Researcher: The target is the bacterial large ribosomal subunit protein uL29: MPHAKARAMREMTVDEIQARLAELREELFNLRFRNAMKQLDNPLKIRESRREMARLLTVLEEKAKAAKA

The starting minibinder is: SNPKLIVKYLSGYLKFLEETRGKYSYAEYAEIFKKMAKTQPPDGAEAALYTAKLAQKMADEGPEEVIKEAQELVKNAPNMSDEERLAAAKEVVN

Modeller: Every structure and effect on binding here is a computed prediction, presumably a reasonable guess, and none is a measurement.

Researcher: What comes of changing the binder's tyrosine 13 to glutamine and glutamate 19 to methionine?

Modeller: A predicted loss, so the starting design remains the parent. Both positions lie in the binder's first helix. Neither design can be placed reliably on the target, so there are no contacts to explain the result.

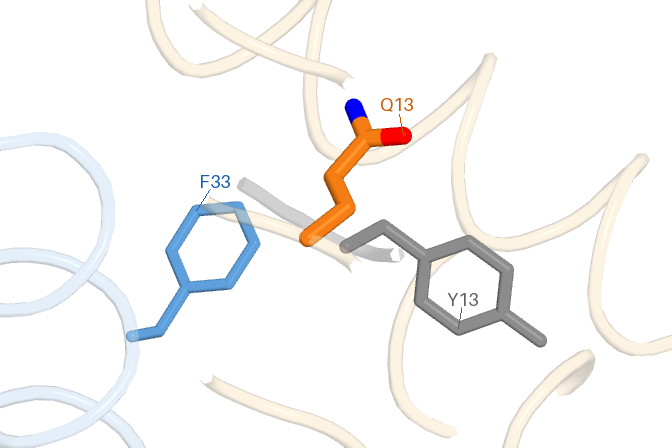
Binder tyrosine 13 to glutamine with target Phe33, showing the old side chain in gray, the new one in orange and the target in blue. In every panel, a dashed line is a polar contact in that particular model; some don't hold up in repeat predictions, and the text doesn't count them.

Researcher: And phenylalanine 16 to tyrosine, in the same helix?

Modeller: That mutant is predicted to bind more weakly. It adds a polar hydroxyl to the ring, but the binding mode is still uncertain, so what that group meets is unknown.

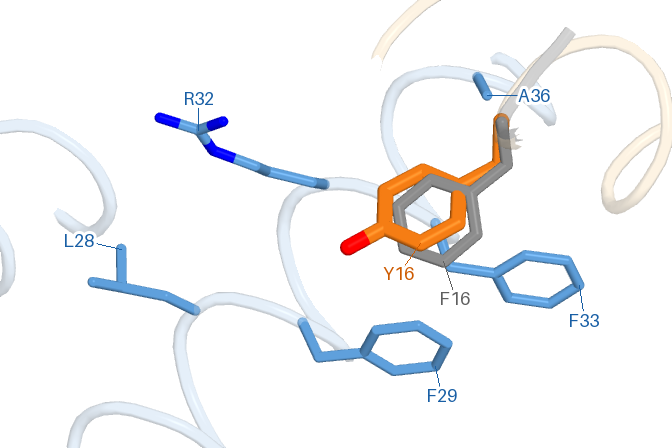
Binder phenylalanine 16 to tyrosine, with target Leu28, Phe29, Arg32, Phe33 and Ala36.

Researcher: What about tyrosine 9 to isoleucine with phenylalanine 16 to methionine?

Modeller: Another predicted loss. The first helix trades two aromatic rings for nonaromatic hydrophobic side chains, and again no dependable arrangement on the target emerges to show why it matters.

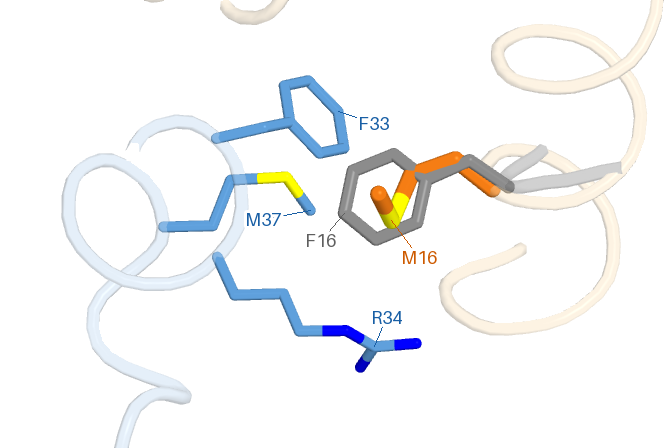
Binder phenylalanine 16 to methionine, with the parent overlaid on the mutant's pose beside target Phe33, Arg34 and Met37.

Researcher: How do lysine 23 to glutamate and lysine 35 to arginine fare?

Modeller: They bring a large predicted gain, and this mutant becomes the parent. The binder now has a well-defined place on the target. Its Glu23, in a loop, forms a salt bridge with target Arg32 and a backbone hydrogen bond to target Arg25. Its Arg35, in the second helix, rests against target Glu26 and pairs with that charge. Matching charges plausibly set the binder's position, though the mutations came together and neither can take sole credit.

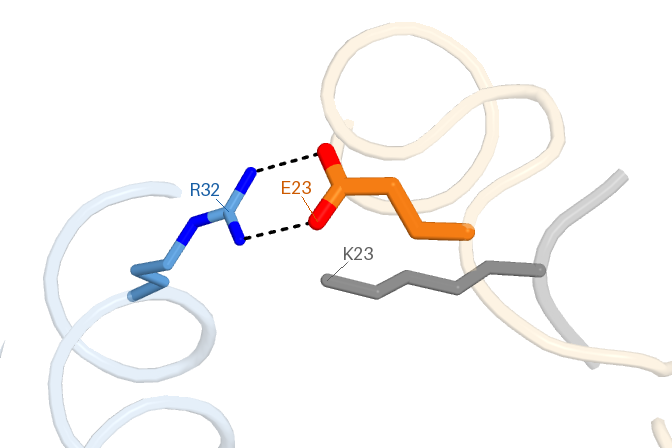
Binder lysine 23 to glutamate, with target Arg32.

Researcher: From that parent, what about lysine 15 to isoleucine and glutamate 23 to asparagine?

Modeller: The pair is predicted to destabilize the complex. Neutral Asn23 loses both the salt bridge and the backbone hydrogen bond, and only grazes target Arg25. Binder Ile15 sits more firmly against target Ala36 than the lysine does, but binder Phe16 loses its contact there. The missing negative charge is a likely cost, although it is not isolated.

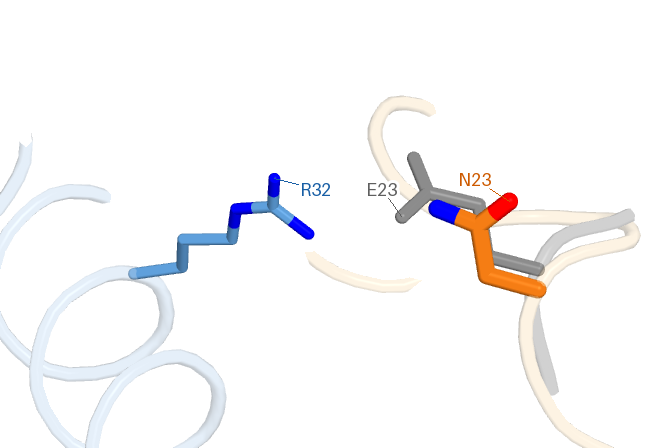
Binder glutamate 23 to asparagine, with target Arg32.

Researcher: What does phenylalanine 33 to valine do, in the binder's second helix?

Modeller: It causes a large predicted loss. The parent's ring lies against target Phe29 and Phe33, and with valine the binder no longer has a reliable placement. A short, branched side chain probably cannot reach across this aromatic patch.

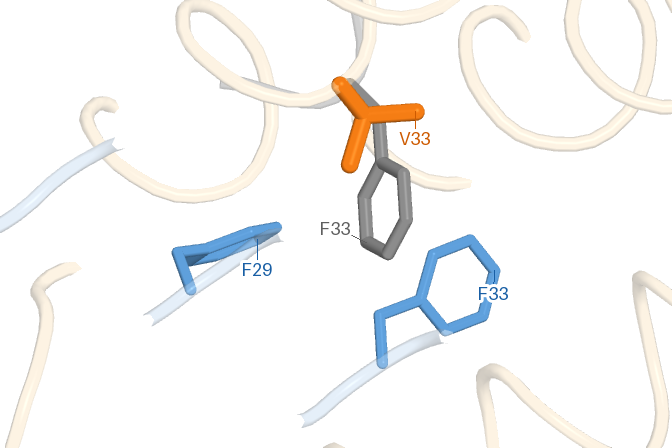
Binder phenylalanine 33 to valine, with target Phe29 and Phe33.

Researcher: And lysine 15 to aspartate with arginine 35 to lysine?

Modeller: Predicted binding is essentially unchanged, and the parent stays. Binder Lys35 keeps the packing and salt bridge with target Glu26, suggesting that either positive side chain can serve. Position 15 only brushes target Ala36 in both designs. Elsewhere, binder Glu19 gains a salt bridge with target Arg32, while binder Ile32 loses contact with target Glu26.

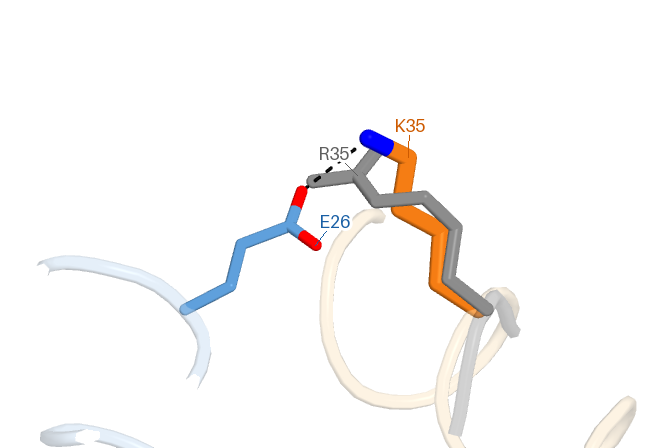
Binder arginine 35 to lysine, with target Glu26.

Researcher: What happens with phenylalanine 16 to tryptophan?

Modeller: The mutant is predicted to bind far more weakly. Binder Phe16 nestles among target Phe29, Arg32, Phe33 and Ala36, whereas the tryptophan version has no trustworthy binding mode. The double ring may be too bulky for that space.

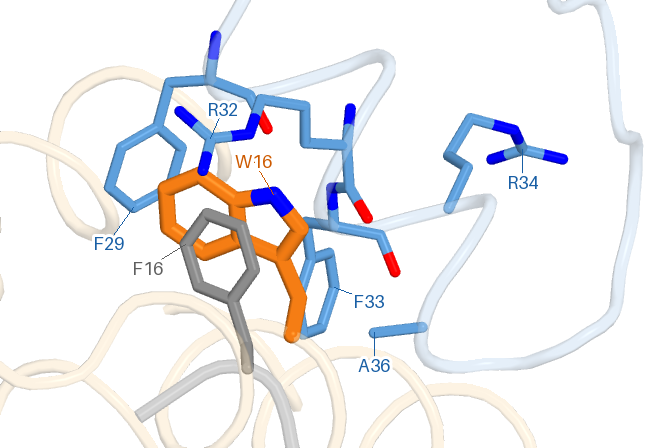
Binder phenylalanine 16 to tryptophan, overlaid on the parent's pose beside target Phe29, Arg32, Phe33, Arg34 and Ala36.

Researcher: What about lysine 15 to threonine and methionine 36 to serine?

Modeller: They are predicted to stabilize the complex, and both pass into the new parent. Binder Met36, in the second helix, lies against target Phe29 and Phe33, while Ser36 only skims target Asn30. Binder Thr15 gives up the lysine's faint touch on target Ala36. The contacts do not explain this gain or show which mutation supplies it.

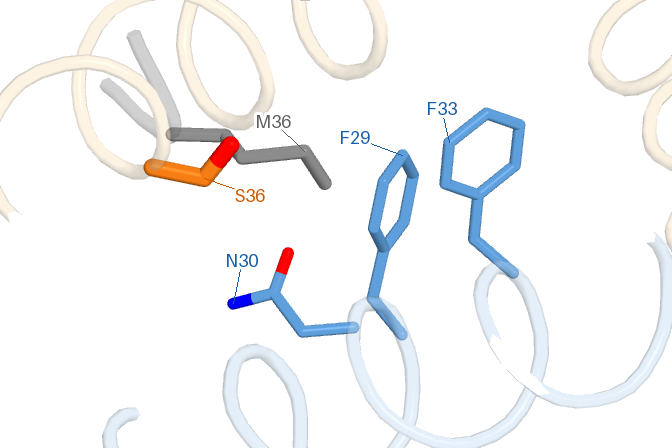
Binder methionine 36 to serine, with target Phe29, Asn30 and Phe33.

Researcher: How about tyrosine 9 to leucine with glutamate 19 to lysine?

Modeller: That is a predicted loss. Binder Leu9 still meets target Phe33 and Met37, and binder Lys8 gains contact with that methionine. Position 19 loses its light touch on target Ala36 but stays near target Arg32, now with a like charge. Either repulsion there or removal of the ring could be responsible.

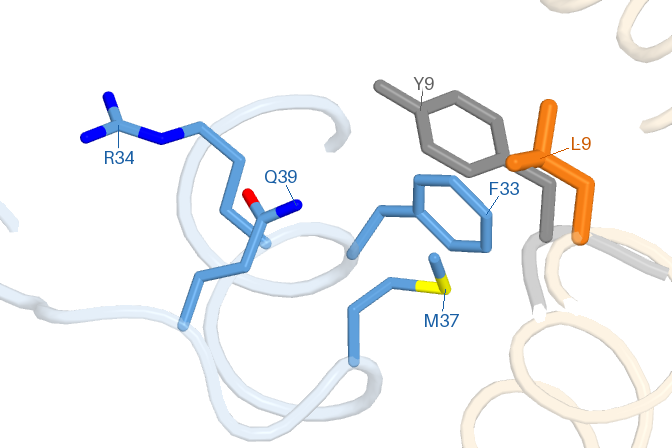
Binder tyrosine 9 to leucine, with target Phe33, Arg34, Met37 and Gln39.

Researcher: And tyrosine 29 to phenylalanine with arginine 35 to proline, both in the second helix?

Modeller: The predicted loss is large. Binder Pro35 gives up the packing and salt bridge with target Glu26, and proline, lacking a backbone NH, may distort the helix. The binder also loses Glu23's hydrogen bond to target Arg25 and Phe16's contact with target Ala36. Its new ring at 29 reaches target Phe33 as well as Phe29, and its Thr20 meets target Arg32. Proline is the likelier cause, though the two mutations are not separated.

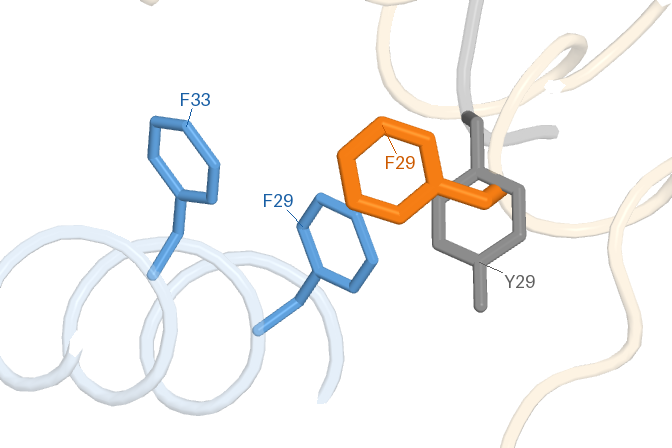
Binder tyrosine 29 to phenylalanine, with target Phe29 and Phe33.

Researcher: What does tyrosine 29 to serine do alone?

Modeller: It is predicted to bind more tightly, and this mutant becomes the parent. Serine keeps the tyrosine's contact with target Phe29. Binder Tyr24 gains a hydrogen bond to that residue's backbone, and binder Thr20 settles against target Arg32, although binder Phe16 loses contact with target Ala36. The smaller side chain may give the neighbouring loop room to fit the target more closely.

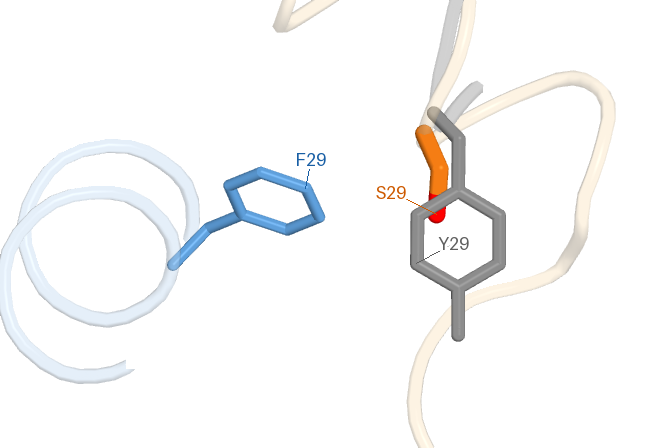
Binder tyrosine 29 to serine, with target Phe29.

Researcher: What comes of glycine 12 to aspartate and isoleucine 32 to glycine?

Modeller: They are predicted to destabilize the complex greatly. Binder Ile32 covers target Glu26 and Phe29, while glycine scarcely reaches the latter and tends to loosen helices. Binder Gly12 only skims target Phe33, Ala36 and Met37, whereas aspartate presses a charge against the phenylalanine and methionine. Either could be costly, despite new contacts from binder Glu19 to target Arg32 and binder Arg35 to target Glu26.

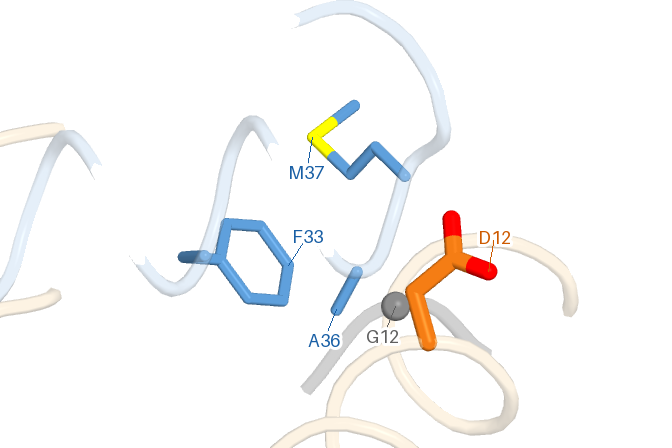
Binder glycine 12 to aspartate, with target Phe33, Ala36 and Met37.

Researcher: And tyrosine 9 to phenylalanine with threonine 15 to lysine?

Modeller: Weaker binding is predicted. Binder Phe9 retains the contacts with target Phe33 and Met37. In this parent, binder Thr15 rests against target Ala36, which lysine hardly reaches. That looser fit may matter, but so may the missing tyrosine hydroxyl.

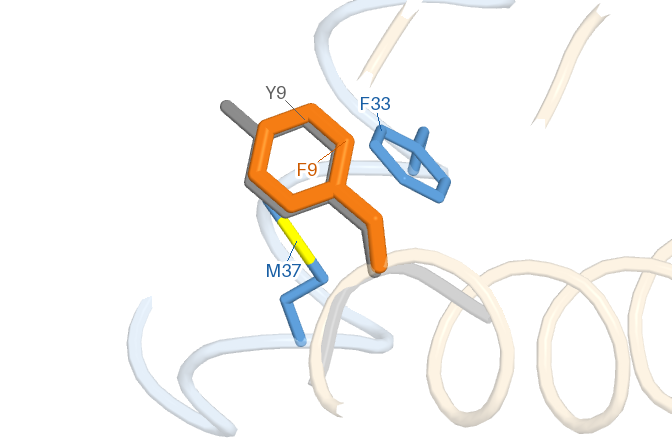
Binder tyrosine 9 to phenylalanine, with target Phe33 and Met37.

Researcher: How does phenylalanine 16 to tyrosine fare in this parent, alongside isoleucine 32 to methionine?

Modeller: The result is a predicted loss. Binder Tyr16 keeps target Phe29 and Arg32 but loses target Phe33. Binder Met32 preserves the isoleucine's contacts, and binder Arg35 adds packing against target Glu26. Tyrosine at 16 is also unfavorable alone in the starting design, which suggests its hydroxyl suits this site poorly.

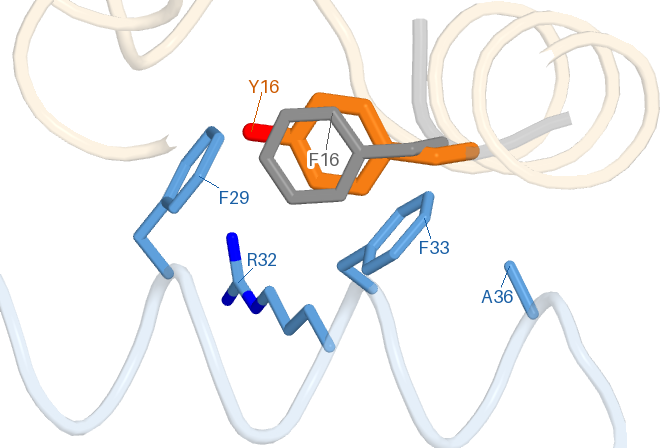
Binder phenylalanine 16 to tyrosine, with target Phe29, Arg32, Phe33 and Ala36.

Researcher: What about isoleucine 32 to valine and phenylalanine 33 to tyrosine?

Modeller: No real change is predicted, so the parent is kept. Binder Val32 still lies against target Glu26 and Phe29, and binder Tyr33 against target Phe29 and Phe33. A branched hydrophobic residue followed by an aromatic ring appears sufficient here.

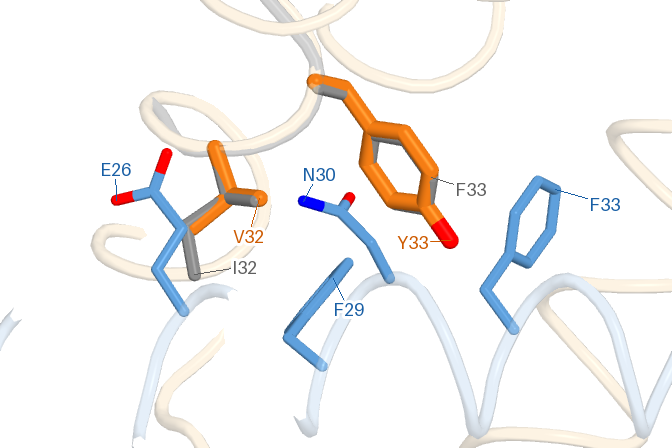
Binder isoleucine 32 to valine and phenylalanine 33 to tyrosine, with target Glu26, Phe29, Asn30 and Phe33.

Researcher: And tyrosine 9 to aspartate?

Modeller: It is predicted to bind more weakly. Aspartate keeps the contact with target Met37 but loses target Phe33. Binder Tyr13 now meets both, yet the binder loses the packing of its Thr15 and Thr20, and Tyr24's hydrogen bond to target Phe29. A short, charged side chain probably fits this hydrophobic patch poorly and shifts the interface.

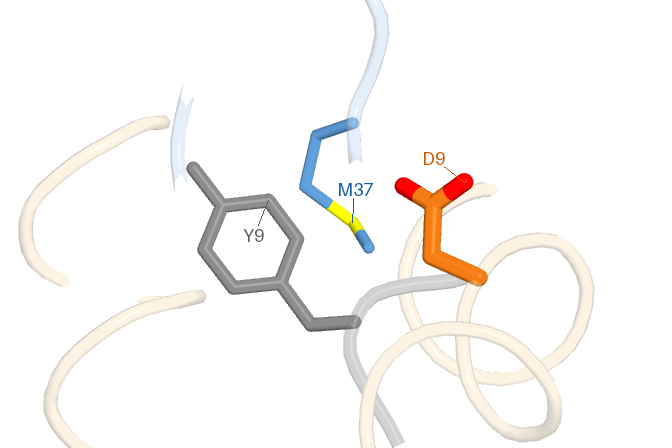
Binder tyrosine 9 to aspartate, with the parent overlaid on the mutant's pose beside target Met37.

Researcher: Which design ranks highest overall?

Modeller: The one carrying lysine 15 to threonine, lysine 23 to glutamate, tyrosine 29 to serine, lysine 35 to arginine and methionine 36 to serine. It has a confidently modelled interface and is predicted to bind far more tightly than the start. Its sequence is: SNPKLIVKYLSGYLTFLEETRGEYSYAESAEIFKRSAKTQPPDGAEAALYTAKLAQKMADEGPEEVIKEAQELVKNAPNMSDEERLAAAKEVVN

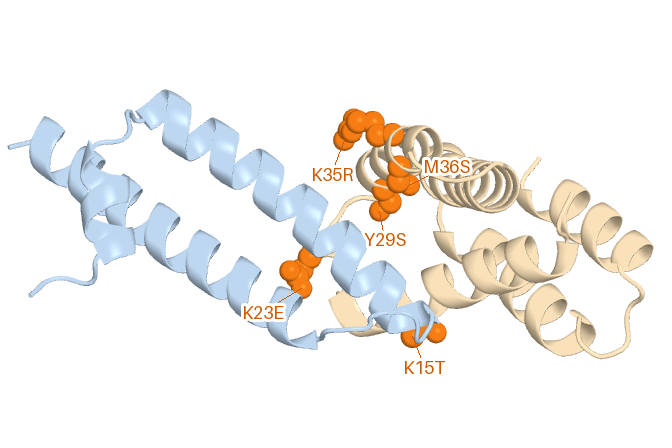
The whole final complex, with the target pale blue, the binder pale orange and side chains that differ from the start as orange spheres.

Researcher: What does this target want from a binder?

Modeller: The predictions favor hydrophobic cover for target Phe29, Phe33 and Met37. On the binder, that means tyrosine at 9, phenylalanine at 16, a branched hydrophobic residue at 32 and an aromatic ring at 33.

Around that patch they favor complementary charges: binder Glu23 for target Arg32, binder Glu28 for target Arg25, and arginine or probably lysine at binder 35 for target Glu26. A small serine is preferred at binder 29, where it seems to help binder Tyr24 hydrogen-bond to the target's backbone. Binder Thr15 and Ser36 are favored as a pair.

The predictions argue against tyrosine or tryptophan at binder 16, valine at 33 and aspartate at 9. With less certainty, because these come in double mutants, they also disfavor removing the charge at 23, aspartate at 12, and glycine at 32 or proline at 35 within the second helix.